The target was subunit M of eukaryotic translation initiation factor 3 (eIF3m) from Schizosaccharomyces pombe, or possibly one domain of it. The site was a largely helical surface with a few adjoining loop residues.

Target sequence: DDEQSFAFLLEAVKMDNSTADEAVRELVQRAVNSPKYFFFDDIVTLPPVQQLEQSTLQLLGILSGGMTDDYVSWVAENHAHCQHQKFDEDAIARKMKLLTIASLATQAPNNTLSYGDVAKSLKIDENEVELWIIDVIRAGLVEGRMSQLTKTLSIHRSSY

Starting antibody Fv: VH: EVTLKESGPALVKPTQTLTLTCTFSGFSLSDRGVAVGWIRQPPGKALEWLANIIYNDDKYYNPSLKNRLTISKDTSKNQVVLTMTNMDPVDTATYYCARLDFYGYFDYWGQGTMVTVSS VL: DIQMTQSPSSLSASVGDRVTITCLASQSIYSYLAWYQQKPGKAPKLLIYAASSLQSGVPSRFSGSGSGTDYTLTISSLQPEDFATYYCQQSYVTPRTFGGGTKVEIK

A model of the two together, with the target as the first chain:
């Protein structure tokens, strides 16, 4: 239901470049807070979205091509902006961790991503890495096989 | 290992432009999640934040200084430069540069440089 | 701008005393608060970040607490090297703002 209502809102904003500011802001808010939405190029390129505040555009840029560290630097300067726009800082932080793993997977040499590299990039304990990898696979961003023996993810496919 | 050092004039006349340089080592502004900021402290008074510059060249300024400030970086030289126009005797202070850590707090500071604004 | 009001502005204490310094924000800052120590002629040193997290290398006698608008720095047993001025600073909204400072002196 939330996915269907979001899809309708996205299509409405795509079809009408004069879309009301309130609807554009709702689209962005729902996209950044959604645990299931990951492809921000579709949103950042919309003309009404490009009229939003610089801080919001910076966040959308980070979501479309950045890493966890980019988000952490941005949010350190933008806590009040997130509060005013009703951006859920923790939901976005979780999303950025998933997107970071997907980016690392796309760039991984020999299609092998070490748990150590994931832990370093996400700034988490290595014992947390498998839970994050399960989540990134369930999100459909990466296909692969985990090995606790070698502490690696063998990548079969990355969609990101 | 992280160090920062401020350099610039000790004396500036009213209406002149102050240019301060922060030279640092032990980290790079090419590293994601890193920033440098400027803070000043008038003699015997509280600290006042001036500006931050982020590794990706985003800039944040204290709005009370009404376009008097410009911050820039030269990543290849490990330098950050602050320019402040139309100096006035009330701007007399020790000026510090400091690193903004991963969580947004100033974890390493330079020794500071005293700038006096007087005819 | 968020005004940060520190109290007391100064205090006298003896080595071994428990010292409490308070910082009041003019609006909620959601624990985006730091405490700094500054000795005469020196730059500030970060002690506490995120209201209660101890910076690396800072002795465990320092602790921070609070939420909303009310925050506290506590030194559980004052040492000779702790005589300094202490500042709070909010990082919730631009501009970042500092409290007026609390000078801790030898009794």
């Amino acid at each position: 239901d939330d996915e269907q209502s979001f899809a309708f809102l996205l299509e409405a904003v795509k079809m009408d470049n004069s879309t009301a500011d309130e609807a554009v802001r709702e689209l962005v808010q729902r996209a950044v807070n959604s645990p299931k939405y990951f492809f921000f190029d579709d949103i950042v390129t919309l003309p009404p979205v490009q009229q939003l505040e610089q801080s919001t555009l910076q966040l959308l840029g980070i979501l479309s091509g950045g890493m966890t560290d980019d988000y952490v630097s941005w949010v350190a300067e933008n806590h009040a902006h997130c509060q005013h726009q009703k951006f859920d800082e923790d939901a976005i932080a979780r999303k950025m961790k998933l997107l970071t793993i997907a980016s690392l997977a796309t760039q991984a040499p020999n299609n092998t991503l070490s748990y150590g590299d994931v832990a370093k990039s996400l700034k988490i304990d290595e014992n947390e890495v498998e839970l994050w990898i399960i989540d990134v696979i369930r999100a459909g961003l990466v296909e692969g096989r985990m090995s606790q023996l070698t502490k690696t993810l063998s990548i079969h496919r990355s969609s990101y | 290992e992280v160090t920062l050092k401020e350099s610039g004039p000790a004396l500036v006349k009213p209406t002149q432009t102050l240019t301060l340089t922060c030279t640092f080592s032990g980290f790079s502004l090419s590293d994601r999640g890193v920033a440098v900021g400027w803070i000043r402290q008038p003699p015997g008074k509280a600290l006042e934040w001036l500006a931050n510059i982020i590794y990706n060249d985003d800039k944040y300024y204290n709005p009370s200084l009404k376009n008097r400030l410009t911050i820039s970086k030269d990543t290849s030289k490990n330098q950050v430069v602050l320019t402040m126009t139309n100096m006035d005797p009330v701007d007399t202070a020790t000026y510090y540069c400091a690193r903004l850590d991963f969580y947004g707090y100033f974890d390493y500071w330079g020794q500071g440089t005293m700038v006096t604004v007087s005819s | 701008d968020i005004q940060m009001t520190q109290s007391p502005s100064s205090l006298s204490a003896s080595v071994g005393d428990r010292v409490t310094i308070t910082c009041l924000a003019s609006q909620s800052i959601y624990s985006y608060l730091a405490w700094y120590q500054q000795k005469p002629g020196k730059a500030p040193k970060l002690l506490i970040y995120a209201a209660s997290s101890l910076q690396s290398g800072v002795p465990s006698r320092f602790s921070g607490s609070g939420s909303g608008t009310d925050y506290t720095l506590t030194i559980s047993s004052l040492q000779p090297e702790d005589f300094a001025t202490y500042y709070c600073q909010q990082s919730y909204v631009t501009p970042r703002t500092f409290g007026g400072g609390t000078k801790v002196e030898i009794k």

None of these antibodies was made or assayed, so all structures and effects on binding are predictions. Residues are numbered sequentially along each chain, not by an antibody scheme, and antibody positions are labelled heavy or light. Each variant was compared with the parent sequence, meaning the best design up to that point.

## Variant 1: heavy position 33

Heavy p.Gly33Asn, in CDR-H1, was predicted to be deleterious. The starting antibody could not be placed reliably on the target, and neither could this variant, so no contacts explained the result.

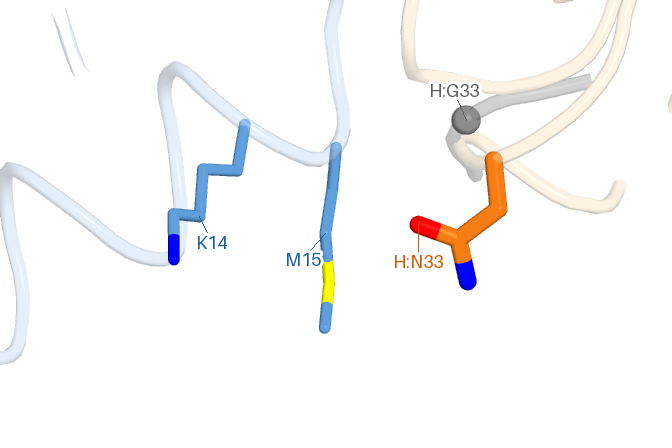
Heavy p.Gly33Asn is overlaid on its parent near target Lys14 and Met15, with the old residue gray, the new one orange and target residues blue. In every panel, a dashed line is a polar contact in that particular model; only those that persist from model to model count as bonds in the text.

## Variant 2: heavy position 55

With heavy p.Tyr55Phe, predicted affinity decreased. The mutation removed a hydroxyl from CDR-H2 while keeping the ring, and the binding mode remained uncertain.

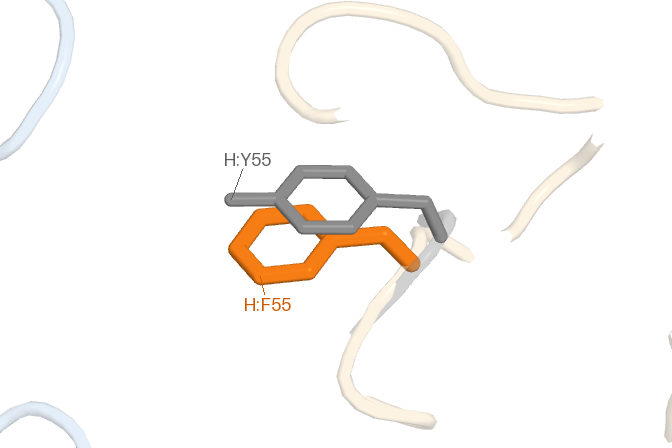
Heavy p.Tyr55Phe is overlaid on its parent, with no target residue close enough to draw.

## Variant 3: light position 92

Light p.Tyr92Trp was computed to be unfavorable. Enlarging this CDR-L3 aromatic gave no dependable complex to interpret, and the starting design remained the parent sequence.

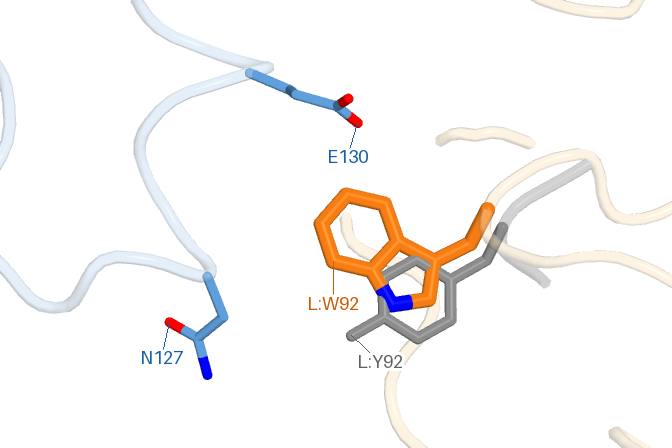
An overlay shows light p.Tyr92Trp near target Asn127 and Glu130.

## Variant 4: heavy position 55

Heavy p.Tyr55Trp was expected to enhance affinity and was carried forward. The model now settled on a defined interface, where the tryptophan lay against target Asp69 and Asp70 and hydrogen-bonded to Ser73. An indole offers both a broad face and a hydrogen-bond donor, which may have suited this polar helix better than the smaller tyrosine or the donor-free phenylalanine.

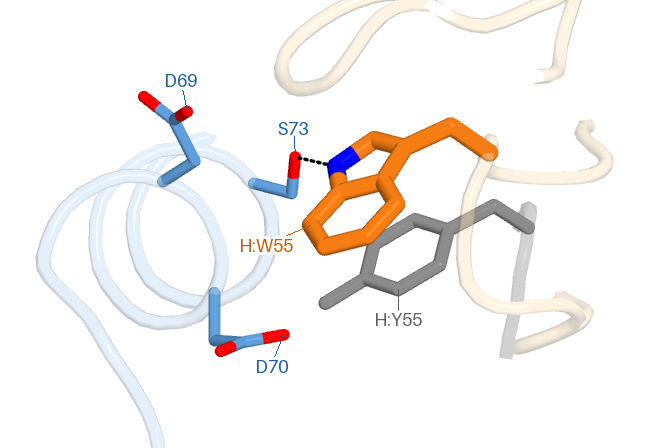
Heavy p.Tyr55Trp is shown with target Asp69, Asp70 and Ser73.

## Variant 5: heavy positions 60 and 102

Heavy p.Tyr60Leu and heavy p.Phe102Gln together gave much lower predicted affinity. In the parent sequence, heavy Tyr60 in CDR-H2 rested against target Glu77, and heavy Phe102 in CDR-H3 against target Val72 and Lys123. Without the two rings, the antibody had no reliable placement. Lost packing was a plausible cause, but the mutations were not tried separately.

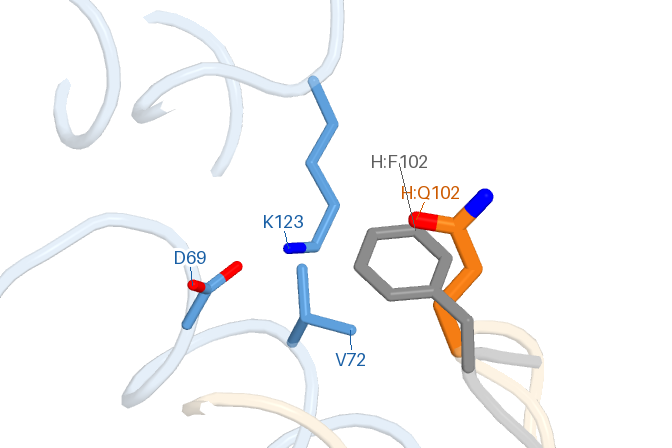
Heavy p.Phe102Gln is shown with target Asp69, Val72 and Lys123.

## Variant 6: heavy position 33

Heavy p.Gly33Asn, now alongside heavy Trp55, was expected to reduce affinity sharply. The glycine had only grazed target Asp69 and Ser73, yet replacing it left the binding mode unresolved. There may have been too little room for an amide side chain.

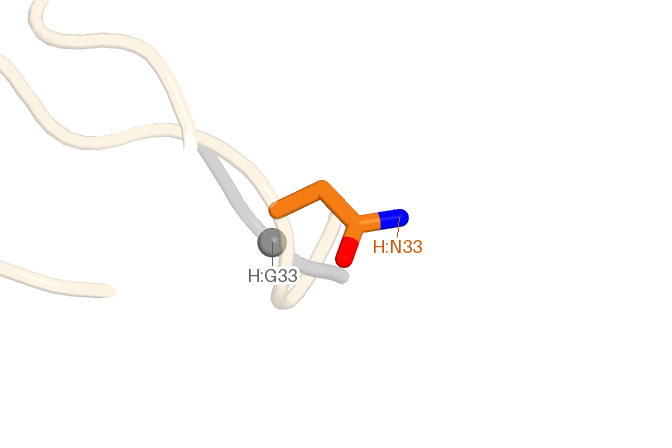
An overlay shows heavy p.Gly33Asn, with no target residue within drawing distance.

## Variant 7: heavy position 33

Heavy p.Gly33Ala was predicted to be strongly deleterious. A single added methyl group, where glycine had skimmed target Asp69 and Ser73, was enough to unsettle the modelled complex. This suggested either a very tight space or a backbone conformation that favors glycine.

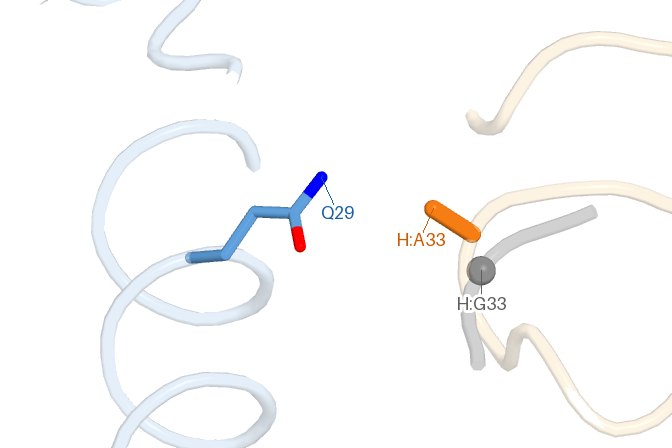
Heavy p.Gly33Ala is overlaid on its parent near target Gln29.

## Variant 8: heavy position 104

Predicted affinity decreased steeply with heavy p.Gly104Ser. This CDR-H3 glycine had made marginal contact with target Ala76, and the serine variant lacked a trustworthy orientation. So small a contact hardly explained the loss, which might instead have reflected a change in loop shape.

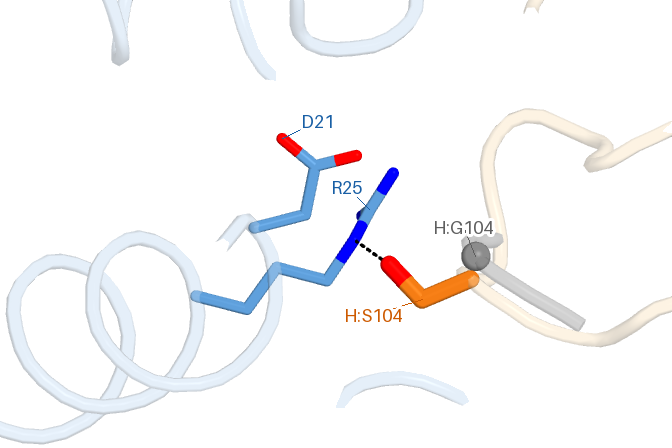
An overlay shows heavy p.Gly104Ser near target Asp21 and Arg25.

## Variant 9: heavy position 55 and light position 32

The pairing of heavy p.Trp55Tyr with light p.Tyr32Asn was predicted to be roughly neutral, and the parent sequence was retained. Heavy Tyr55 hydrogen-bonded to target Asp70 in place of the tryptophan's packing and Ser73 bond. In CDR-L1, light Asn32 preserved the packing and hydrogen bond with target His79 but lost the bond to Glu89.

Elsewhere, heavy Arg32 shifted its packing from target Asp69 to Asp70, the heavy Gly33 backbone bonded to target Ser73, and heavy Ile54 settled against target Glu77. These adjustments may have offset the losses. Since only light Asn32 distinguished this variant from the start, tryptophan was evidently not the sole route to a defined interface.

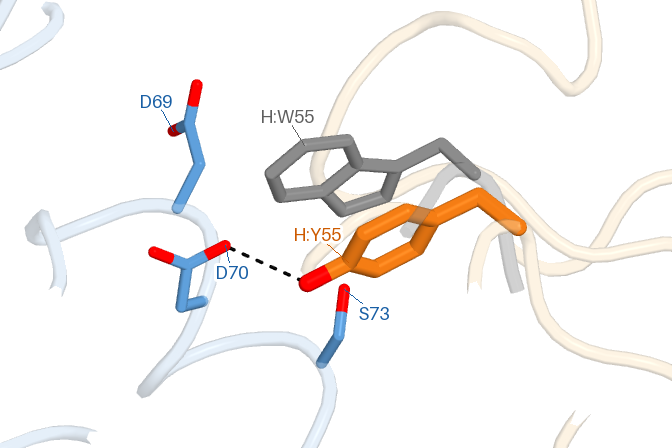
Heavy p.Trp55Tyr is shown with target Asp69, Asp70 and Ser73.

## Variant 10: heavy position 102 and light position 93

Heavy p.Phe102Leu with light p.Val93Ser was computed to be highly favorable, and both entered the parent sequence. The leucine stayed against target Lys123 but gave up Val72, while the serine only brushed target Ala80, where valine had packed. Reduced contact did not explain the gain. Smaller side chains might have let the two CDR3 loops seat more easily, but neither mutation could be credited alone.

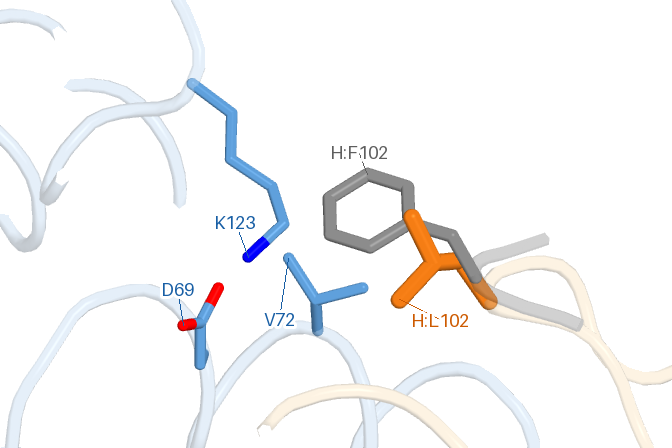
Heavy p.Phe102Leu is shown with target Asp69, Val72 and Lys123.

## Variant 11: heavy position 33

For heavy p.Gly33Lys, predicted affinity was far lower. The glycine had lightly touched target Ser73, and with lysine no credible complex emerged. Although the nearby helix was acidic, a positive charge fared poorly, as asparagine and alanine had, again pointing to a constraint of space or backbone shape.

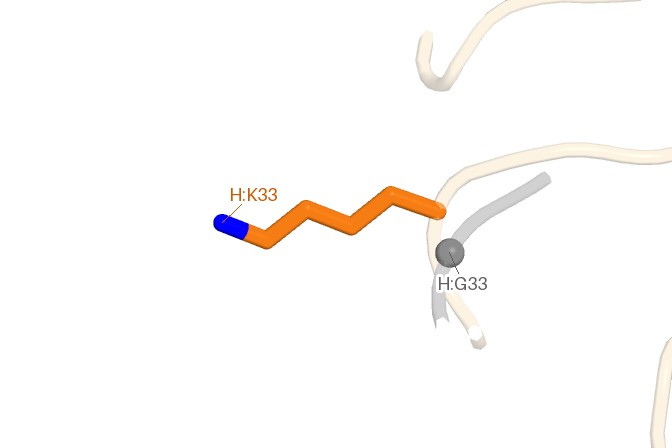
Heavy p.Gly33Lys is overlaid on its parent, with no target residue near enough to appear.

## Variant 12: heavy position 54

Predicted affinity increased with heavy p.Ile54Tyr, which joined the parent sequence. The CDR-H2 isoleucine had scarcely reached target Ser73 and Glu77, whereas tyrosine packed against both and hydrogen-bonded to Glu77. The ring probably filled space along one helical turn while presenting its hydroxyl to the carboxylate.

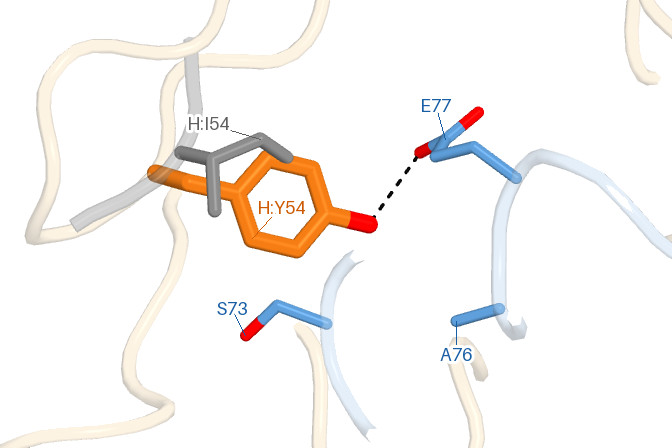
Heavy p.Ile54Tyr is shown with target Ser73, Ala76 and Glu77.

## Variant 13: heavy position 32 and light position 30

Combining heavy p.Arg32Trp and light p.Tyr30Ser was expected to reduce affinity greatly. The CDR-H1 arginine had formed salt bridges with target Asp69 and Asp70. Tryptophan instead hydrogen-bonded to Asp69 and lay against Asp69, Val72 and Lys123. In CDR-L1, serine replaced the tyrosine's packing against target Gln83 with a hydrogen bond.

Heavy Trp55 also traded its target Asp70 and Ser73 contacts for an Asp69 bond and Val72 packing. Heavy Leu102 lost target Lys123, and heavy Tyr54 gained target Ala76. The new contacts apparently did not repay the lost charge pairing and packing, though each mutation's share was unknown.

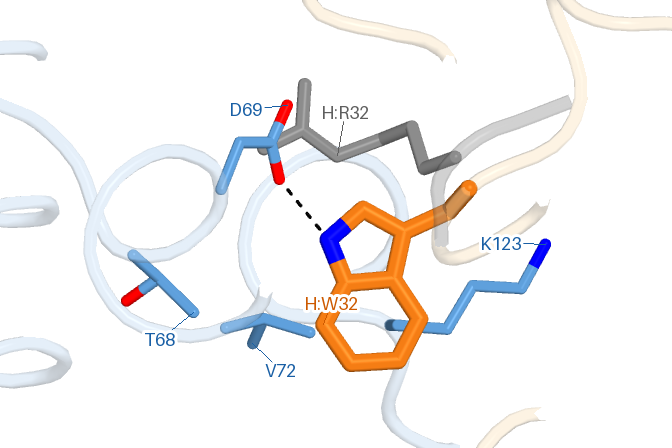
An overlay shows heavy p.Arg32Trp with target Thr68, Asp69, Val72 and Lys123.

## Variant 14: heavy position 104

Heavy p.Gly104Thr was computed to be unfavorable and was not kept. Threonine packed against target Ala76, which glycine had only grazed. The heavy Arg32 backbone also gained a hydrogen bond to target Lys123, and heavy Leu102 reached target Val72. These additions did not account for the decline. Loop strain could fit both this result and the larger loss with serine, which arose in a different parent sequence.

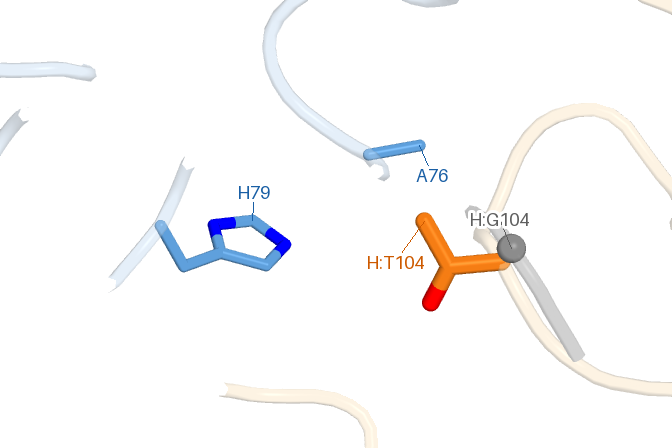
Heavy p.Gly104Thr is shown with target Ala76 and His79.

## The resulting design

Variant 12 was the best overall, with far higher predicted affinity than the start and a confidently modelled interface. It carried heavy p.Ile54Tyr, p.Tyr55Trp and p.Phe102Leu, together with light p.Val93Ser.

Final sequence: VH: EVTLKESGPALVKPTQTLTLTCTFSGFSLSDRGVAVGWIRQPPGKALEWLANIYWNDDKYYNPSLKNRLTISKDTSKNQVVLTMTNMDPVDTATYYCARLDLYGYFDYWGQGTMVTVSS VL: DIQMTQSPSSLSASVGDRVTITCLASQSIYSYLAWYQQKPGKAPKLLIYAASSLQSGVPSRFSGSGSGTDYTLTISSLQPEDFATYYCQQSYSTPRTFGGGTKVEIK

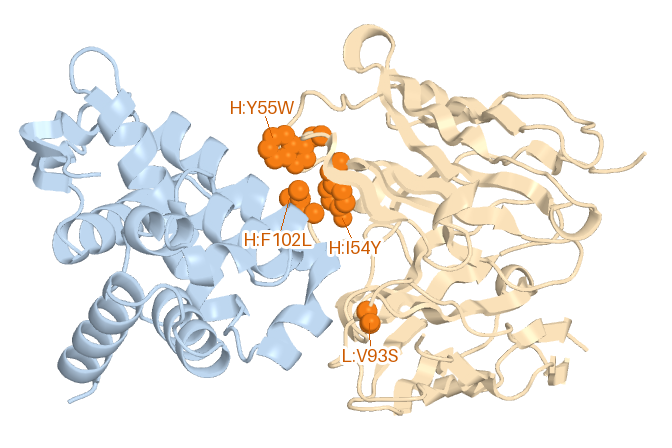
The final complex shows the target in pale blue and the antibody in pale orange, with side chains that differ from the start as orange spheres.

The predictions favored hydrogen-bonding aromatics along the target's helical surface and arginines opposite its acidic residues. Heavy Arg32 paired with target Asp69 and Asp70, while heavy Trp55 and Tyr54 covered the stretch from there through Ser73 to Glu77. That glutamate also received a hydrogen bond from heavy Asn52, packing from heavy Tyr60 and a salt bridge from light Arg96.

Farther along, light Tyr32 engaged target His79 and Glu89, although asparagine could also hold His79. Light Tyr30 met target Gln83, and light Tyr92 lay across target His79, Ala80 and Gln83, with a backbone hydrogen bond to Ala80. Leucine at heavy 102, against target Lys123, and a small serine at light 93 were favored as a pair.

The predictions argued against replacing heavy Gly33 or Gly104, and against the double mutations that removed heavy Arg32 with light Tyr30, or heavy Tyr60 with the hydrophobic residue at heavy 102. They favored added bulk at heavy 54 and 55, where a larger ring could both pack and donate a hydrogen bond.